Researcher: The site on this galectin-5-like protein from Laurasiatheria offers a strand with backbone groups free to pair, flanked by greasy side chains and charges of both signs. How does a 71-residue minibinder satisfy all of that at once?

The target is: MTSTTQPGSVNPMETKKASARAAGLTLSLEENPYFTGIPGGLHPYKHIMVSGTVQHSAYRFHINLRSGTDIAFHLNPRFCDNTVVRNTLINGSWGHEERDLSGEMPFIPGQSFSVGIMCEEHRFKVEVDGQHLFDYKHRLKDLPTINVLEVVGDIQLSGIQK

The starting binder is: MKLRKLTVEITRKRKLTAEEIKAIGLKALKKLQPDAVIKYITPPKQSPKKKDGTYDAVIQFYYASDKPPNQ

Predicted starting complex, target first:
Amino acid sequence: MTSTTQPGSVNPMETKKASARAAGLTLSLEENPYFTGIPGGLHPYKHIMVSGTVQHSAYRFHINLRSGTDIAFHLNPRFCDNTVVRNTLINGSWGHEERDLSGEMPFIPGQSFSVGIMCEEHRFKVEVDGQHLFDYKHRLKDLPTINVLEVVGDIQLSGIQK
Amino acid sequence: MKLRKLTVEITRKRKLTAEEIKAIGLKALKKLQPDAVIKYITPPKQSPKKKDGTYDAVIQFYYASDKPPNQ
């Protein structure tokens, strides 16, 4: 929905498309991504920790576990509607969004958090501040190819364990 | 220097080679950000033929740069 932004306006942390499909080329630029390799990729019982502080005026952020241009796991808190969106991007196509939570929205503007992502054989188990939030079944299953952690958005990153 | 990621999406009526996809992406990056220091380039991916007869390809560049991107 672009009701709060007009054609030609730019959100600072959002991607911008430079051309239409008819031109056959679309450029999207993201600034200030934090990204780092995961040596050997994922495997069952691999644990990823992301610690940070949500900005006071936060709009959204995301944590991606990537395999090249594919996103095996997109974890996207959105503050305008207090949702945590999860999905997978394969060959340029997003799959079905998952939004269910086991409890209340754990990301609070101005507060610190710690996200734990445990890779199990068939799913990711996700905790925030030690409390279980949701599971996410693997859609991209070649776990060793999932070898980049990417964090973007309205947080101040304070720690990464990978 | 600032870290940036450029995603280049390419739509064509024929399949492209990985080399062609990379060359198109590099040309776009150089025009947008001439001072880019490339840190990582994703392997190119290309879709199967779509219903409209075209193919989509994608490549991404993670890079560092000092100057703002060109218009």

Modeller: Every structure and binding effect here comes from computation, not from measurement. The binder lays its first strand along target residues G24 to N32, joined by backbone hydrogen bonds. Its helix covers the target's L27 and L29, while its third strand and a loop reach toward the target's F35, R66, T69, D70 and E150.

Researcher: The first round is L3P+K45I, in the binder's first strand and that loop. What happens?

Modeller: Predicted affinity is lower than for the start. P3 keeps the backbone bond to target N32 but loses leucine's contact with target F35. I45 only grazes target T69, whereas lysine forms a salt bridge with target D70 and a hydrogen bond to N91. Either loss could be responsible.

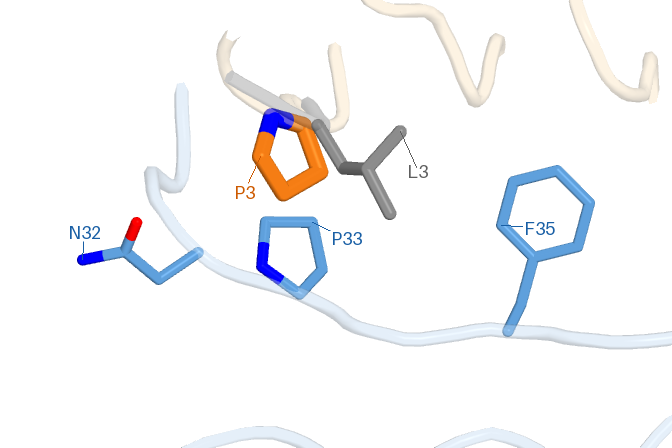
L3P beside target N32, P33 and F35, with the old side chain gray, the new one orange and target residues blue. Dashes in these pictures mark polar contacts in a single prediction; the text follows the consensus of the predictions, so the two can differ.

Researcher: What about R4V, one place along the strand?

Modeller: Computed binding goes down. Arginine lies against target L29 and E31 and pairs with the charge of E31. Valine reaches only L29, so the missing salt bridge is the likely cost.

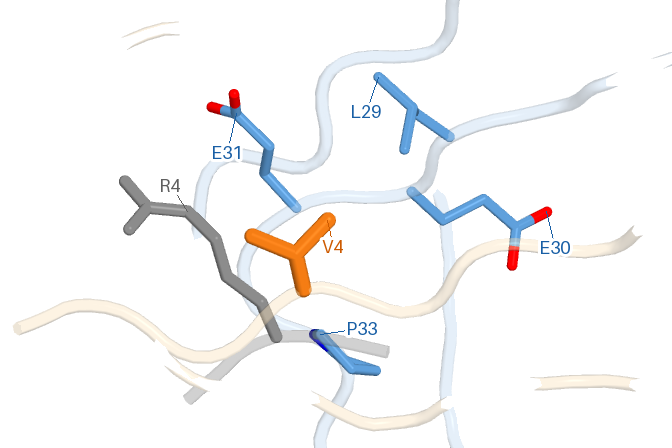
R4V with target L29, E30, E31 and P33.

Researcher: And P69H, in a loop near the binder's end?

Modeller: It is predicted to be tolerated, with no real gain or loss. Histidine rests against target L29 as proline does, which suggests some freedom here. The start remains the best design so far.

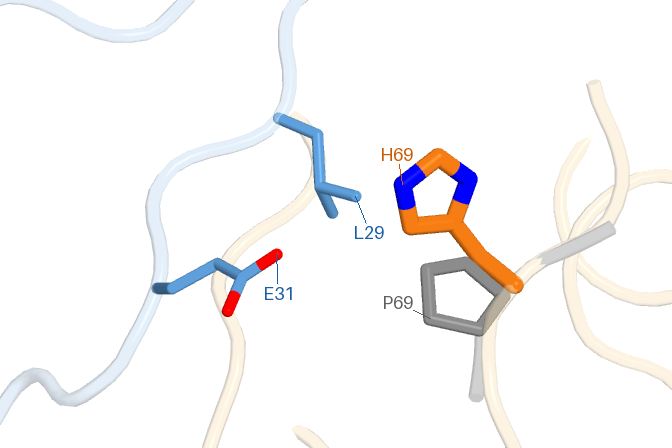
P69H near target L29 and E31.

Researcher: How does L6A+D52M fare, in the first strand and a loop?

Modeller: The pair is predicted to be severely damaging, and the binder has no reliable placement. L6 ordinarily touches target L29, while D52 has no lasting contact. Shrinking the leucine may leave a hydrophobic gap, but the methionine's part cannot be separated out.

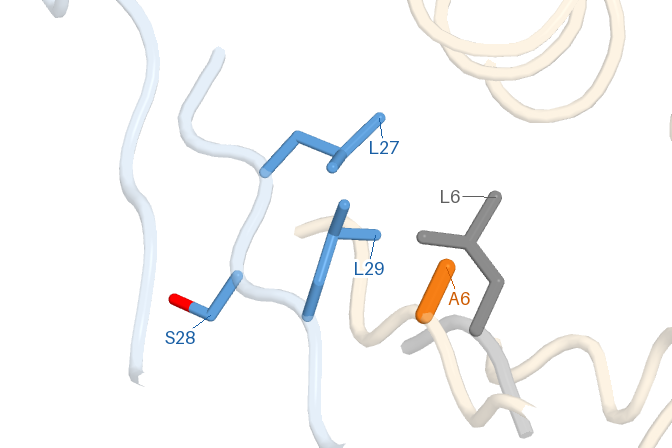
L6A beside target L27, S28 and L29.

Researcher: Suppose the side chains grow, with L6F+L32F in the strand and helix?

Modeller: Predicted affinity decreases sharply, again without a trustworthy bound structure. Both binder leucines meet target L29. Rigid rings may crowd that spot or disturb the binder's own fold, though neither change is tested alone.

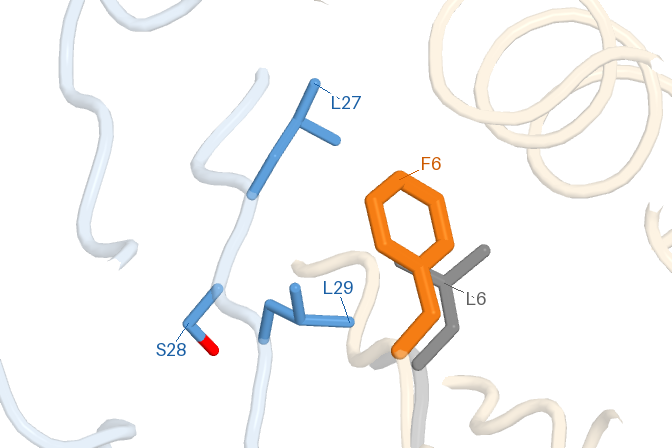
L6F with target L27, S28 and L29.

Researcher: What does Y62N do in the third strand?

Modeller: Computed binding goes down steeply, and the binder's position becomes uncertain. Tyrosine sets its ring against target F35 and hydrogen-bonds to target R66 and E150. Asparagine is polar too, but probably too short to do either job.

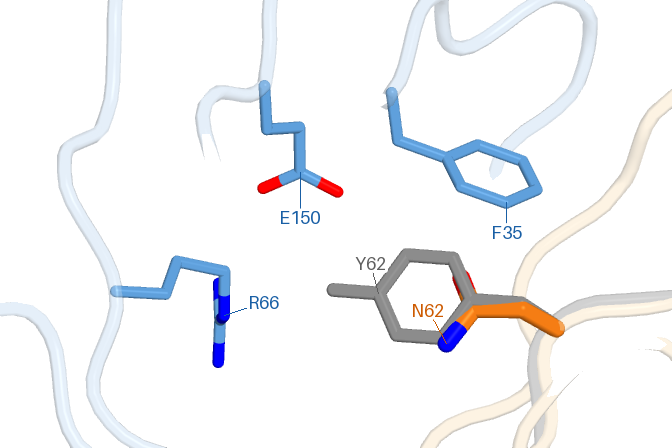
Y62N laid onto the earlier design's pose, with target F35, R66 and E150.

Researcher: And Q60E, in the same strand?

Modeller: Predicted affinity increases. Glutamine hydrogen-bonds to target R66, and glutamate, nearly the same shape, turns that into a salt bridge. Matching the arginine's charge plausibly explains the gain. Nearby, binder K5 shifts from target E30 toward P33, and binder K45 settles against target T69 and N91. Q60E is carried forward in the best design so far.

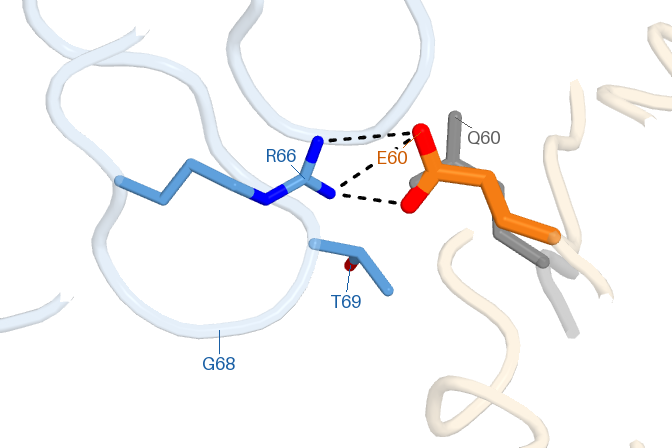
Q60E with target R66, G68 and T69.

Researcher: On that background, what comes of L3N?

Modeller: Predicted affinity is lower. The backbone bond to target N32 survives, while binder L32 slips off target L29 and other contacts rearrange. A polar amide may suit the neighbourhood of target P33 and F35 poorly, though the direct contacts do not show why.

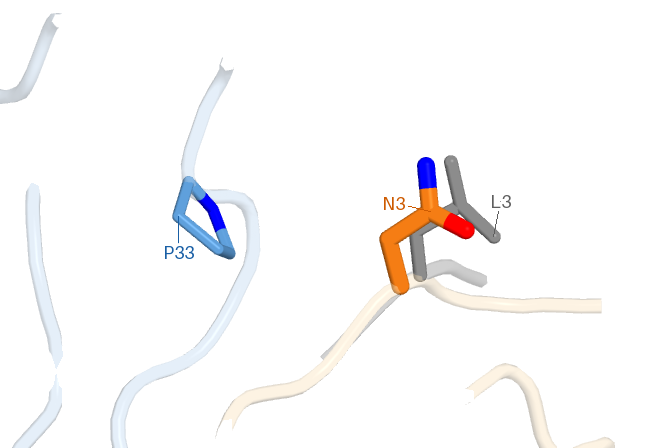
L3N beside target P33.

Researcher: D56E lengthens an acid in the third strand. How does it do?

Modeller: It is predicted to be damaging. In the best design so far, aspartate hydrogen-bonds to target S93, but glutamate finds no stable partner. Binder K45 and S47 also lose hold of target N91. The extra carbon seems to misplace the acid against this target loop.

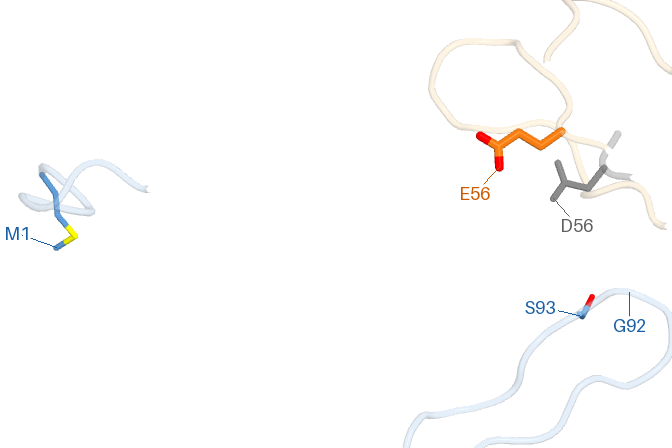
D56E with target M1, G92 and S93.

Researcher: What if K45E reverses the charge in the binder's loop?

Modeller: Predicted affinity is much lower. Lysine lies along target T69 and N91, whereas glutamate puts a negative charge close to target D70. Repulsion probably pushes the loop away, since the bonds from binder S47 to target N91 and binder D56 to target S93 also vanish.

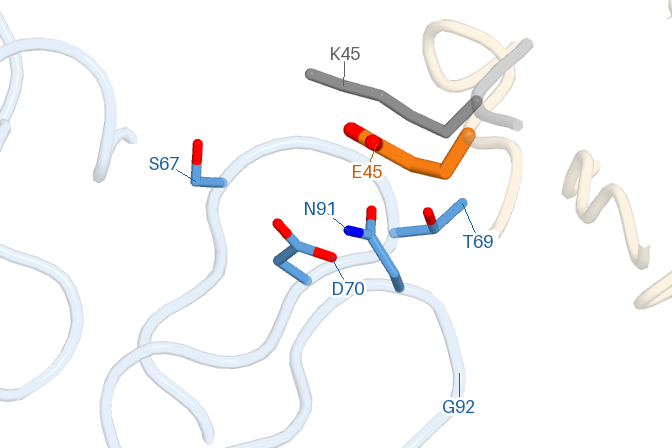
K45E among target S67, T69, D70, N91 and G92.

Researcher: And K45R+P69V, both in loops?

Modeller: Computed binding is essentially unchanged. Arginine adds a salt bridge to target D70 and a hydrogen bond to N91, valine takes over proline's contact with target L29, and binder K2 pairs with target E31. These additions bring no net gain, for reasons the contacts leave open. Neither change is adopted from this round.

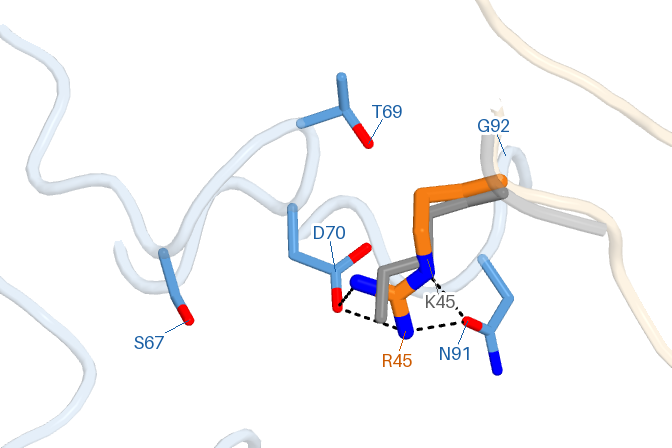
K45R among target S67, T69, D70, N91 and G92.

Researcher: L6I only moves a branch in the side chain. Does that register?

Modeller: Predicted affinity decreases. Here the leucine just brushes target L27, S28 and L29. Isoleucine sits more firmly against L27, but binder L32 loses target L29. I infer that the shape at position 6 matters for how its neighbours fit.

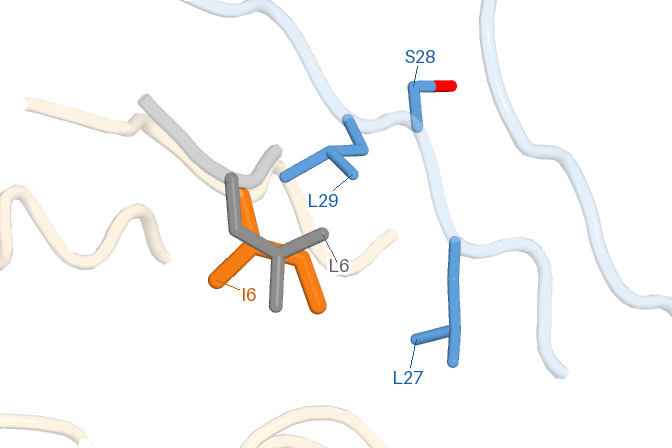
L6I beside target L27, S28 and L29.

Researcher: What happens with Y62M in the third strand?

Modeller: Computed binding goes down. In the best design so far, tyrosine covers target P33 and F35 and hydrogen-bonds to E150. Methionine keeps only F35, so a flexible greasy chain appears to do just part of the work.

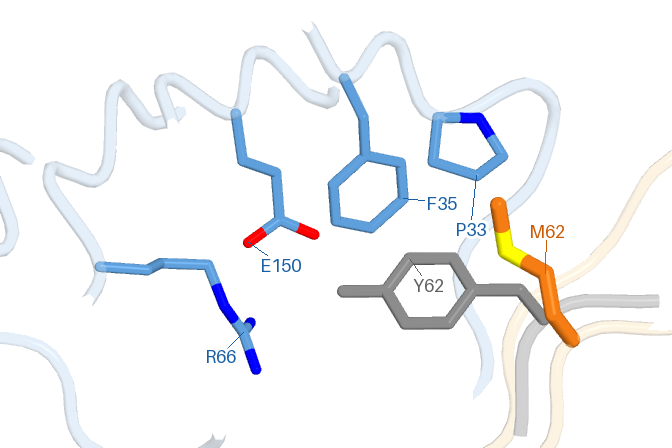
Y62M with target P33, F35, R66 and E150.

Researcher: And the larger ring of Y62W?

Modeller: That is predicted to be strongly damaging. Tryptophan touches target P33, F35 and E150 but makes no hydrogen bond to E150. Farther off, the binder's contacts with target N91 and S93 are lost, so the bulk may tilt it. All three replacements suggest that this pocket suits tyrosine's size and hydroxyl together.

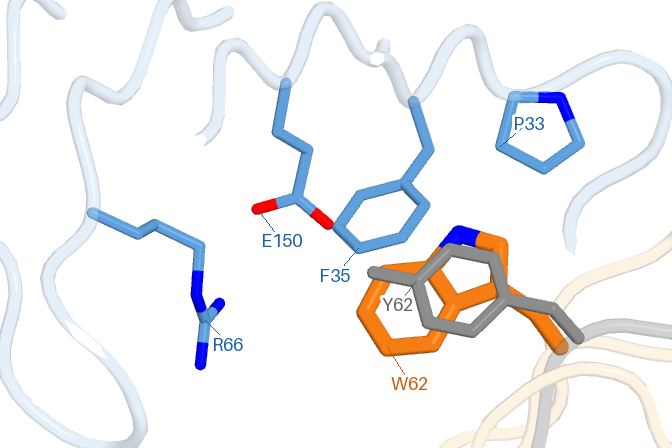
Y62W with target P33, F35, R66 and E150.

Researcher: How about R14K+K45R, in two binder loops?

Modeller: The pair is predicted to be advantageous. R45 keeps lysine's contacts with target T69 and N91, adding a salt bridge to D70 and a hydrogen bond to N91. Position 14 has no persistent contact before or after. Arginine's broad charged tip is an appealing explanation, but K45R brings no gain alongside P69V, so the credit stays with the pair. Both join Q60E in the best design so far.

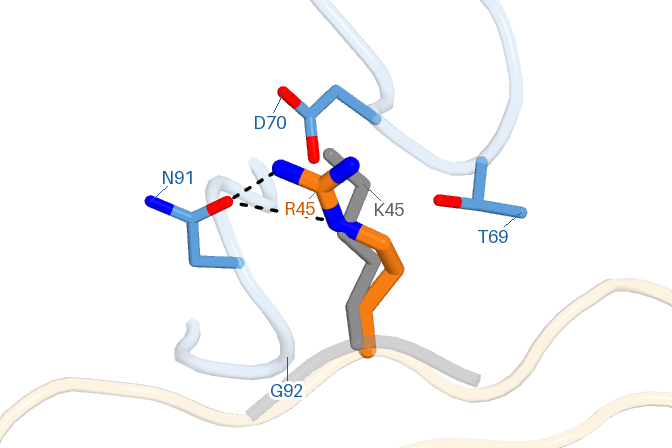
K45R with target T69, D70, N91 and G92.

Researcher: What is the result of L3V+R12F, at opposite ends of the first strand?

Modeller: Predicted affinity is higher. Valine, a good strand former, keeps the bond to target N32 and touches both P33 and F35, where leucine now reaches only P33. F12 gives up arginine's hydrogen bonds to the backbone of target A23 and G24 and finds no regular partner. Binder I10 gains target L25 and binder K5 regains its salt bridge to E30, though the binder's loop loosens around target N91. The strand may be better seated, but neither change is isolated. Both are carried forward.

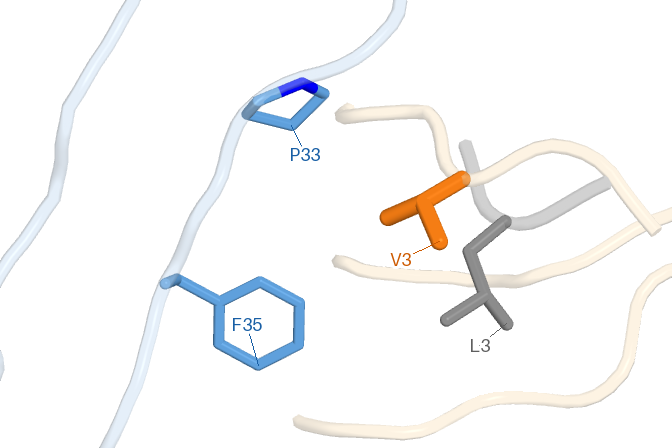
L3V beside target P33 and F35.

Researcher: Then V3N+Q46L, in the strand and a loop?

Modeller: Computed binding goes down by a wide margin. N3 retains valine's contacts with target N32, P33 and F35, and position 46 stays free of the target. Binder V8 loses target L25, and binder Y62 fits less closely against E150. That hardly explains so large a drop. Placing an amide against a nonpolar patch may cost something, in line with L3N, but Q46L could contribute.

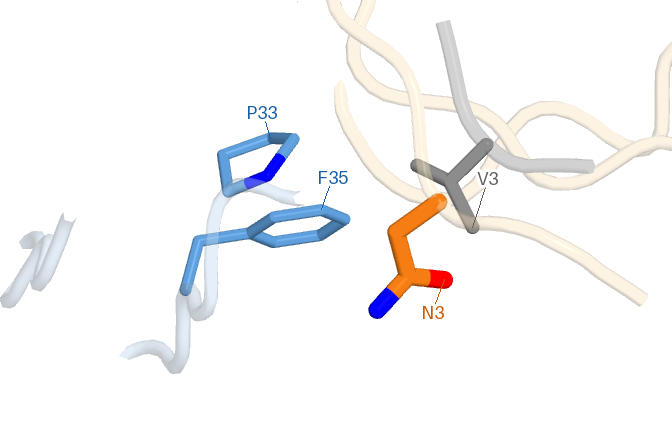
V3N beside target P33 and F35.

Researcher: And Y40F+P69V, in the second strand and the end loop?

Modeller: Predicted affinity decreases greatly. Y40 rests against target V148, while phenylalanine merely skims target F35. V69 still meets target L29, but binder V3 loses target F35 and binder K5 loses its salt bridge to E30. Since earlier changes at position 69 are tolerated, I suspect the missing hydroxyl, although this round cannot establish that.

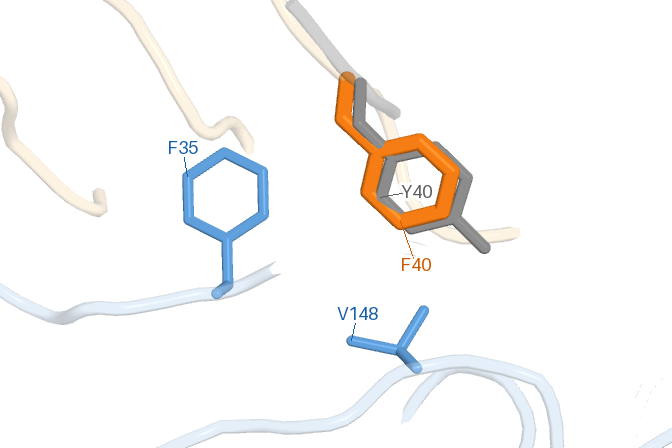
Y40F with target F35 and V148.

Researcher: Which design comes out best overall?

Modeller: The one carrying L3V+R12F+R14K+K45R+Q60E. Its predicted affinity is far higher than the start's, and its modelled interface is confident.

Its sequence is: MKVRKLTVEITFKKKLTAEEIKAIGLKALKKLQPDAVIKYITPPRQSPKKKDGTYDAVIEFYYASDKPPNQ

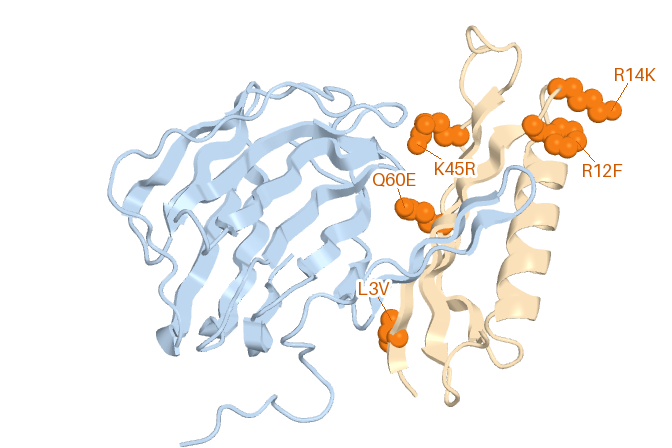
The whole final complex, with the target pale blue, the binder pale orange and side chains that differ from the start as orange spheres.

Researcher: So what does this target want from a binder?

Modeller: The predictions favor a strand whose positions 3, 5, 7, 9 and 11 pair with the target's backbone from N32 to G24. Around it, binder L6, V8, I10, A28, L32 and Y63 cover the target's L25, L27 and L29. Leucine is preferred at position 6, and a compact nonpolar residue such as valine suits position 3, by target P33 and F35.

They also favor matched charges, with binder R4 facing target E31, K5 facing E30 and E150, and E60 facing R66. Position 45 suits a long positive side chain near target D70, although in the final model arginine hydrogen-bonds to T69 and the backbone of N91 without that salt bridge. Tyrosine belongs at 62, spanning target F35, R66 and E150. Binder Y40 and the short acid D56 are worth keeping, while position 69 looks more forgiving.

The predictions argue against an acid at 45, asparagine at 3, losing the charge at 4, reshaping the leucines at 6 and 32, and trading Y62 for a side chain that is smaller, bulkier or merely greasy.